Client: The target is a Regulator of ribonuclease activity B domain-containing protein from Xanthomonadaceae.

Target sequence: MNSLEDIRALFADLREQTDWNVDGPLTWGYYFTDTSRERLKPLADHLAANGYRFVELYATEDNKRYFLHMERIERLRPETLFNRNQQMEALAAEFGVETFDGIDVEGPPG

Starting binder: RVFFGNSELQKQKVRKLRSRISEEERELLEEIFNADSFMVYPDKKGNLVVSAEIDGVKESVTIPLNQ

In silico complex, binder last:
């Protein structure tokens, strides 16, 4: 679980290490994992209906674990990202998905 | 992309590269993975940096990718 302090440090690191406008829209990715792809699919459908883009649902080589990658271009601040992560954890629990696995971020298109 | 969190996917990806670093660096990598969260990002040389704060100190391991 990421503290608000950890998320504030992430934003500071992004400002120092990239030439992105960190205060503007970035491509935020959200990852979920479970041993059941059938539990991940309804979660993916729900997120897609709520403005997230499906990127990939893939399996480990032994087909024992699956990872869902969703993304959305949006402007986030440390406080709103902290709340978003809590919402994603709660959403995973609602759909019976084992874990909200983490986030990544990529700069704006173009 | 810059990853942030405590991701099993990222741990799996990084562990596949463990032969590229020393045994001492592999031990530190596992301590980083036990942190509340860690970052994974490329450096300017094309290497993979994995870092976390452990007991108030930022620790990192750099894994060569161009070999």
């Amino acid at each position: 679980m990421n503290s608000l302090e950890d998320i504030r440090a992430l934003f500071a690191d992004l400002r120092e290490q990239t030439d992105w406008n960190v205060d503007g829209p970035l491509t935020w990715g959200y990852y979920f994992t479970d041993t059941s792809r059938e539990r991940l699919k309804p979660l993916a459908d729900h997120l897609a209906a709520n403005g997230y883009r499906f990127v990939e649902l893939y399996a480990t080589e032994d087909n024992k674990r699956y990872f869902l990658h969703m993304e959305r271009i949006e402007r986030l601040r440390p406080e709103t990202l902290f709340n978003r992560n809590q919402q994603m954890e709660a959403l995973a629990a609602e759909f019976g998905v084992e874990t909200f696995d983490g986030i990544d971020v990529e700069g704006p298109p173009g | 992309r810059v990853f942030f969190g405590n991701s099993e996917l990222q741990k799996q990806k990084v562990r596949k590269l463990r032969s590229r670093i020393s045994e001492e660096e592999r031990e530190l990598l596992e301590e980083i993975f036990n942190a509340d969260s860690f970052m994974v990002y490329p450096d300017k040389k094309g290497n993979l940096v994995v870092s976390a704060e452990i007991d108030g100190v930022k620790e990192s391991v750099t894994i060569p990718l161009n070999q």

Consultant: Every structure and verdict here comes from prediction, and none from measurement.

Client: What does F3W+E8L do to the binder?

Consultant: It is predicted to be neutral, so the parent sequence stays. On the first strand, W3 keeps target D104 and trades G102 and I103 for Y31. In the first helix, L8 adds packing on target R65 and F67. Gains and losses may cancel.

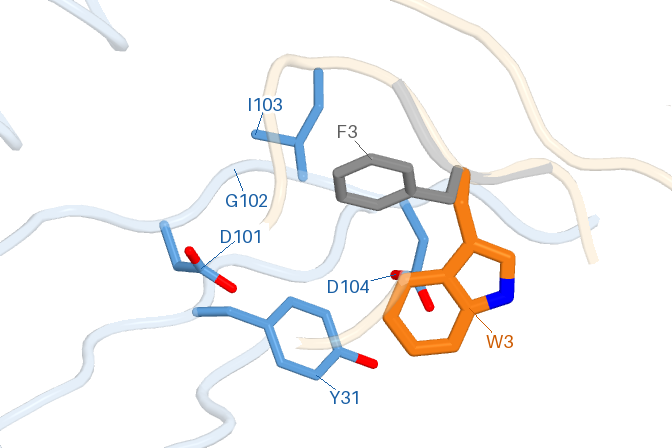
F3W beside target Y31 and D101 to D104, with the old side chain gray, the new orange and the target blue. Dashes in these pictures mark polar contacts in a single prediction; the discussion ignores those that don't recur across predictions.

Client: What about F4S+K58H?

Consultant: The calculation disfavors it. F4 lay against target N2, D6, L10 and I103, while K58 formed a salt bridge with D13. The candidate has no reliable placement, so lost hydrophobic bulk and lost charge are both only suspects.

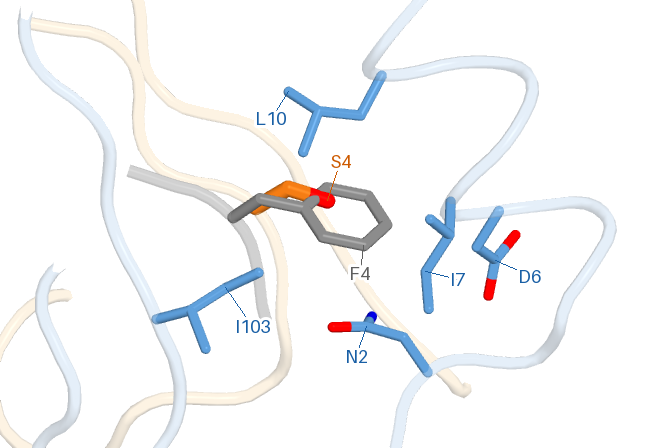
F4S with target N2, D6, I7, L10 and I103.

Client: And V2W, on the first strand?

Consultant: Predicted affinity rises, and this becomes the parent sequence. Valine packed only on target L14. Tryptophan also reaches D13, Q17 and T18, keeping the backbone hydrogen bond to V105. Its broad ring probably covers helix surface that valine left exposed.

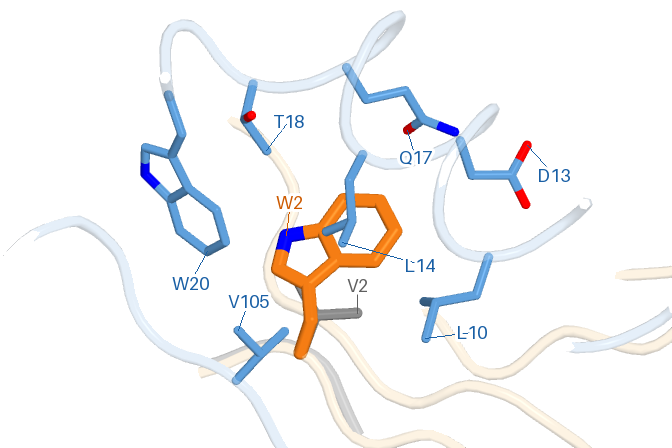
V2W among target L10, D13, L14, Q17, T18, W20 and V105.

Client: How does F4Y+Q12Y fare?

Consultant: It is predicted to be harmless, without displacing the parent sequence. Y4 hydrogen-bonds to target D6 but gives up packing on I7 and I103. Q12 hardly reached the target, whereas Y12 rests on Y58 and T60 and bonds to the E61 backbone. Hydrogen bonds to target D101 also rearrange, with no net benefit.

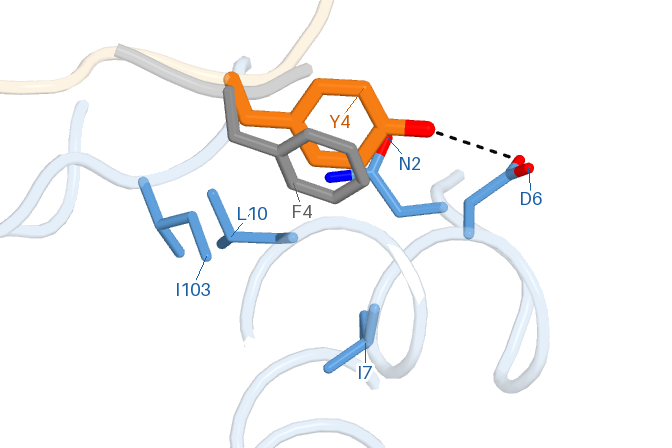
F4Y with target N2, D6, I7, L10 and I103.

Client: Suppose we take F3S+F4L.

Consultant: That outperforms the parent sequence in silico, and both replacements are kept. S3 retains only target D104. L4 preserves the phenylalanine's contacts, including target I7, L10 and the I103 backbone bond, and binder W2 gains L10. Leucine may let the strand settle better, but neither replacement is isolated.

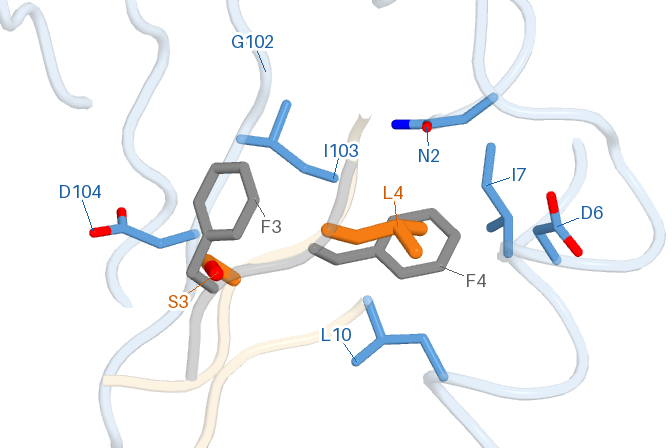
F4L and F3S with target N2, D6, I7, L10 and G102 to D104.

Client: What happens with Y41I, on the second strand?

Consultant: Predicted affinity falls sharply. Tyrosine only grazed target Q17; isoleucine packs on D13, while binder W2 loses L10. Such small shifts hardly explain the drop, though the tyrosine may support the binder's own structure.

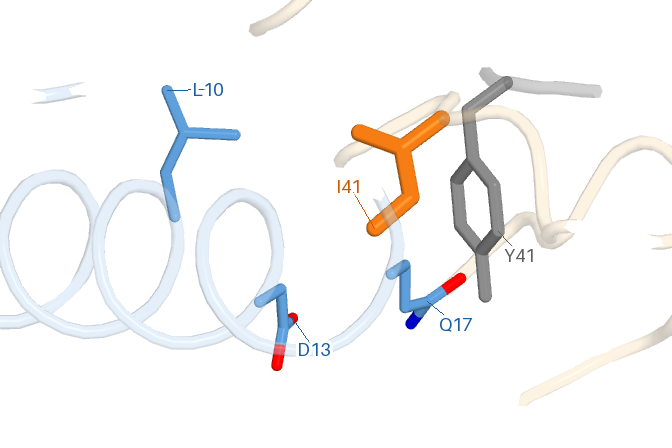
Y41I near target L10, D13 and Q17.

Client: And W2V+N6Y?

Consultant: It is predicted to be highly deleterious, with no dependable pose. W2 covered target L10, D13, L14, Q17, T18 and W20, while loop residue N6 just brushed D101. Losing the large ring plausibly matters, given the earlier V2W result, but Y6 may contribute.

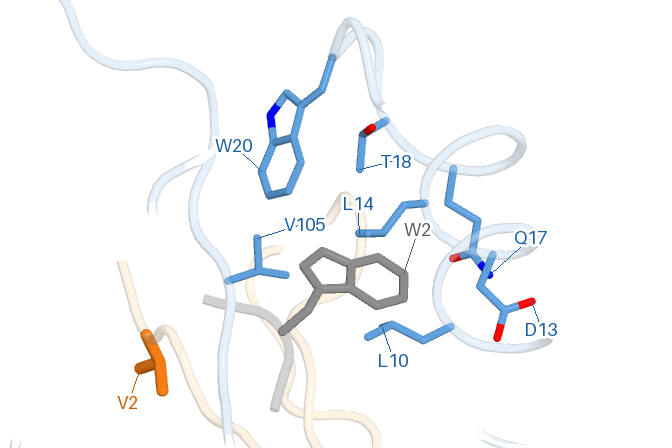
W2V laid onto the parent sequence's pose, with target L10, L14, Q17, W20 and their neighbors.

Client: How about R1H+S3V?

Consultant: This candidate underperforms in silico. The terminal R1 made salt bridges with target E71, D104 and E106; histidine offers hydrogen bonds to D104 and E106 instead. V3 packs on D104 as serine did. Weaker positive charge beside this acidic cluster is the likelier cause.

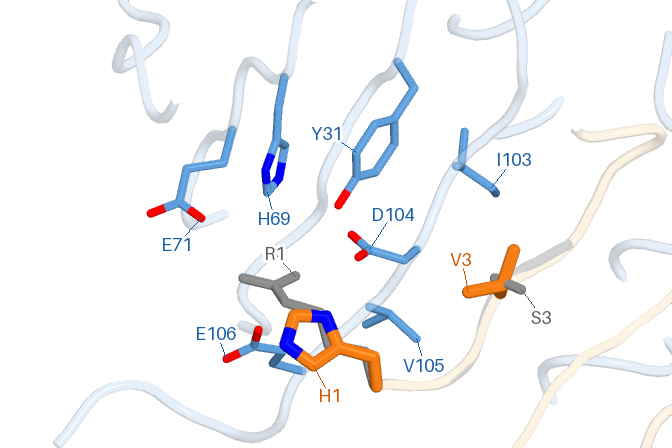
R1H and S3V with target residues including E71, D104 and E106.

Client: What does L9V+K44H give?

Consultant: It is predicted to be harmful. From the first helix, L9 reached target Y31, Y58 and F67, but the shorter valine packs only on F67. In a loop, H44 loses lysine's faint touch on target Q17. The reduced aromatic packing probably matters more.

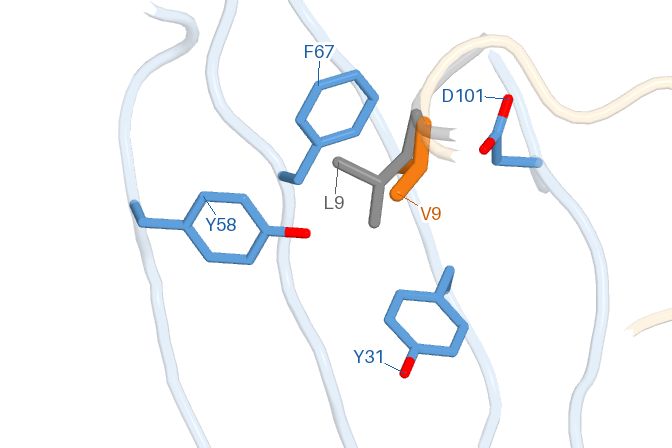
L9V with target Y31, Y58, F67 and D101.

Client: And R1A+G5A?

Consultant: The calculation strongly disfavors it. A1 still touches target D104 and E106 but cannot form salt bridges, and binder K58 loses its bridge to D13. Position 5 stays marginal, near target N2. Charge again looks important, although replacing glycine could also strain the strand.

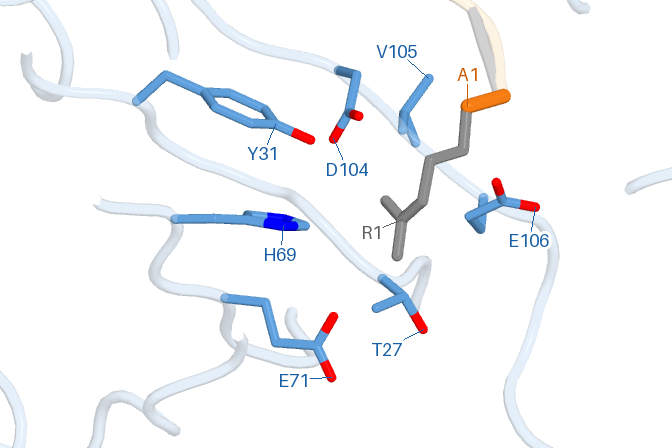
R1A with target E71, D104, E106 and surrounding residues.

Client: What about N6Y alone?

Consultant: Predicted affinity falls. Like asparagine, tyrosine scarcely meets target D101, and it adds only a glancing contact with M1. The contacts offer no explanation; asparagine may simply suit the loop's shape.

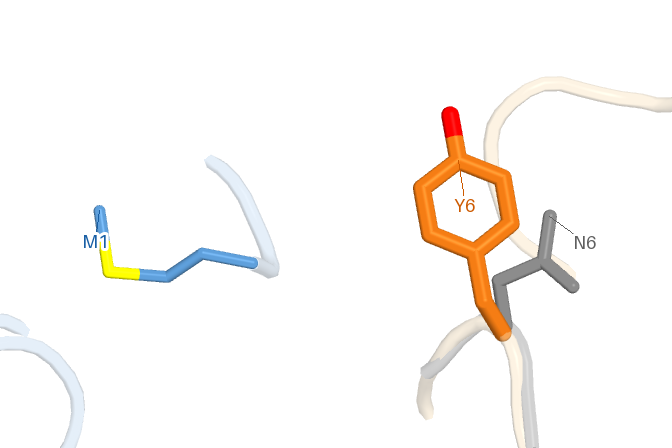
N6Y near target M1.

Client: How does S3F+E8K compare?

Consultant: It is predicted to be beneficial and becomes the parent sequence. F3 extends packing from target D104 to Y31, G102 and I103. K8 keeps F67 and the backbone bond to D101, and adds R65. Broader packing or less negative charge near an acidic target could help; the credit cannot be divided.

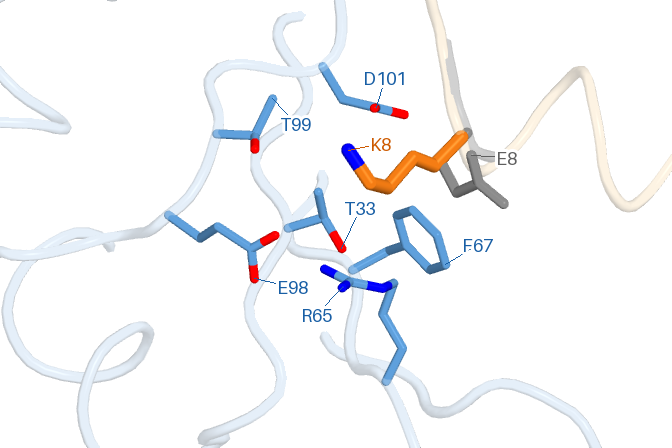
E8K with target R65, F67, E98, D101 and nearby residues.

Client: And S19D+E53R?

Consultant: The pair is predicted to be neutral and is not kept. On the third strand, E53 sat near the like charges of target E5 and D6, whereas arginine forms a salt bridge with E5. Helix position 19 makes no lasting contact either way. The better charge pairing yields no overall gain here.

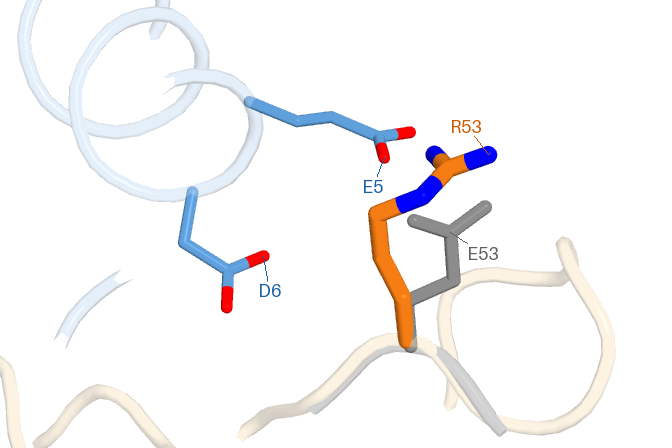
E53R with target E5 and D6.

Client: What does L9M do?

Consultant: Predicted affinity is about unchanged, so leucine stays. Methionine still packs on target Y31, Y58 and F67, although the backbone bond to D101 goes and neighboring contacts shift. A hydrophobic side chain with enough reach seems to suffice.

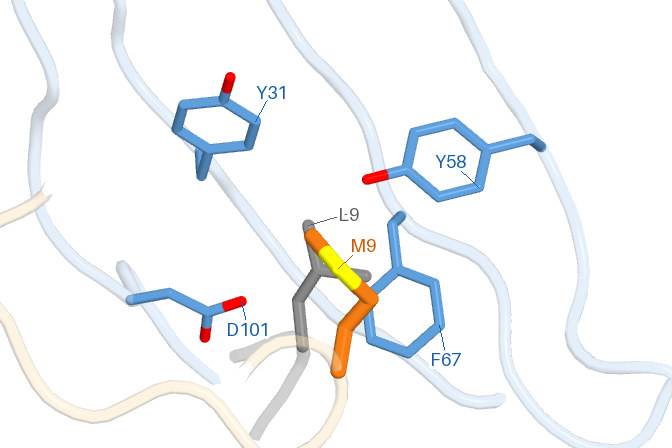
L9M with target Y31, Y58, F67 and D101.

Client: What about K13L+E53R?

Consultant: The calculation favors it, and both replacements carry forward. R53 again swaps likely repulsion for a salt bridge to target E5. Binder N6 gains a backbone bond to D101 and S37 bonds to N2, while F3 loses some packing. Helix position 13 has no stable target contact, so leucine may act through the fold. Since S19D+E53R was neutral, arginine alone cannot be credited.

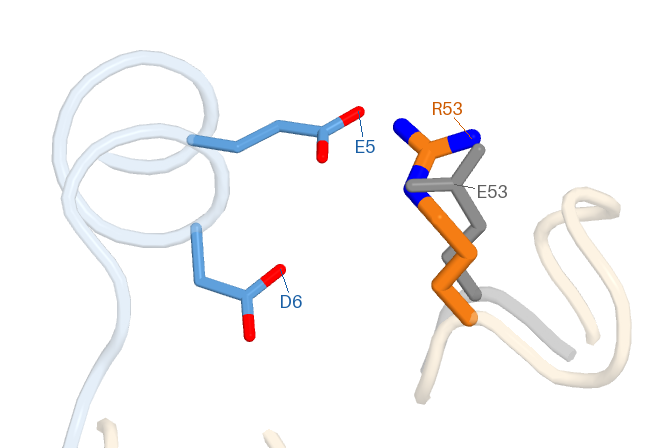
E53R beside target E5 and D6.

Client: And S7H, in the loop before the first helix?

Consultant: It underperforms the parent sequence in silico. Serine packed only on target D101; histidine adds Y31, G102 and I103, bonding to the I103 backbone. However, binder F3 loses I103 and N6 loses its D101 bond. The larger ring may disturb its neighbors.

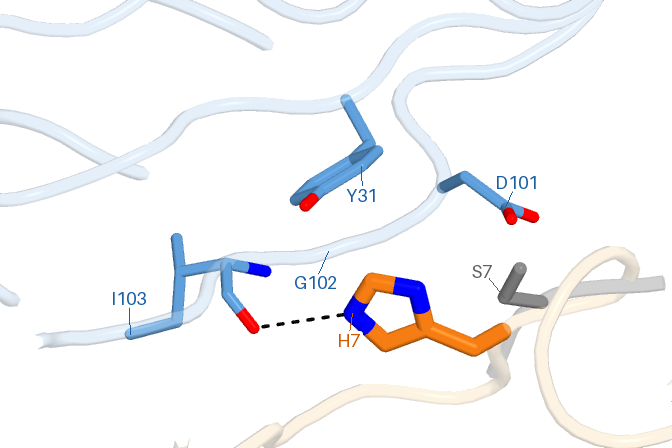
S7H with target Y31, D101, G102 and I103.

Client: How does S37Y fare?

Consultant: It is predicted to be very harmful. This loop serine hydrogen-bonded to target N2, whereas tyrosine bonds to and packs on D6. Binder M39 loses target L10, and the bonds to D101 rearrange. The bulk may unseat the binder from the target's first helix.

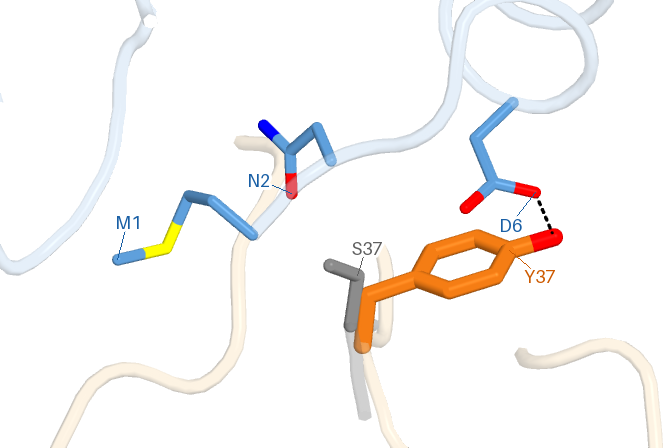
S37Y with target M1, N2 and D6.

Client: Which design is best overall?

Consultant: The one carrying V2W+F4L+E8K+K13L+E53R, with position 3 back to phenylalanine. It far outperforms the start in silico, and its predicted interface is confident.

Final binder: RWFLGNSKLQKQLVRKLRSRISEEERELLEEIFNADSFMVYPDKKGNLVVSARIDGVKESVTIPLNQ

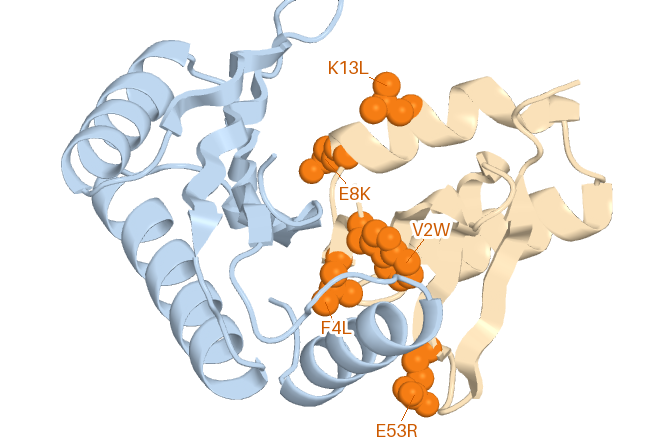
The final complex, with the target pale blue, the binder pale orange and side chains that differ from the start as orange spheres.

Client: What does this target want from a binder?

Consultant: The predictions favor a first strand that pairs with the backbone of target I103 and V105. It carries arginine at position 1 for target E71, D104 and E106, tryptophan at 2 against the helix around L14, and a sizable hydrophobe such as leucine at 4 for I7 and L10. Position 3 is more tolerant. Leucine or methionine at 9 suits the aromatic patch around target Y58 and F67. R53 and K58 complement target E5 and D13, though their separate value is unproven.

The predictions also favor keeping Y41, and avoiding bulky rings at loop positions 6, 7 and 37. Candidates that remove the charge at 1 or cut positions 2, 4 or 9 down to small side chains all fare worse, albeit alongside other replacements.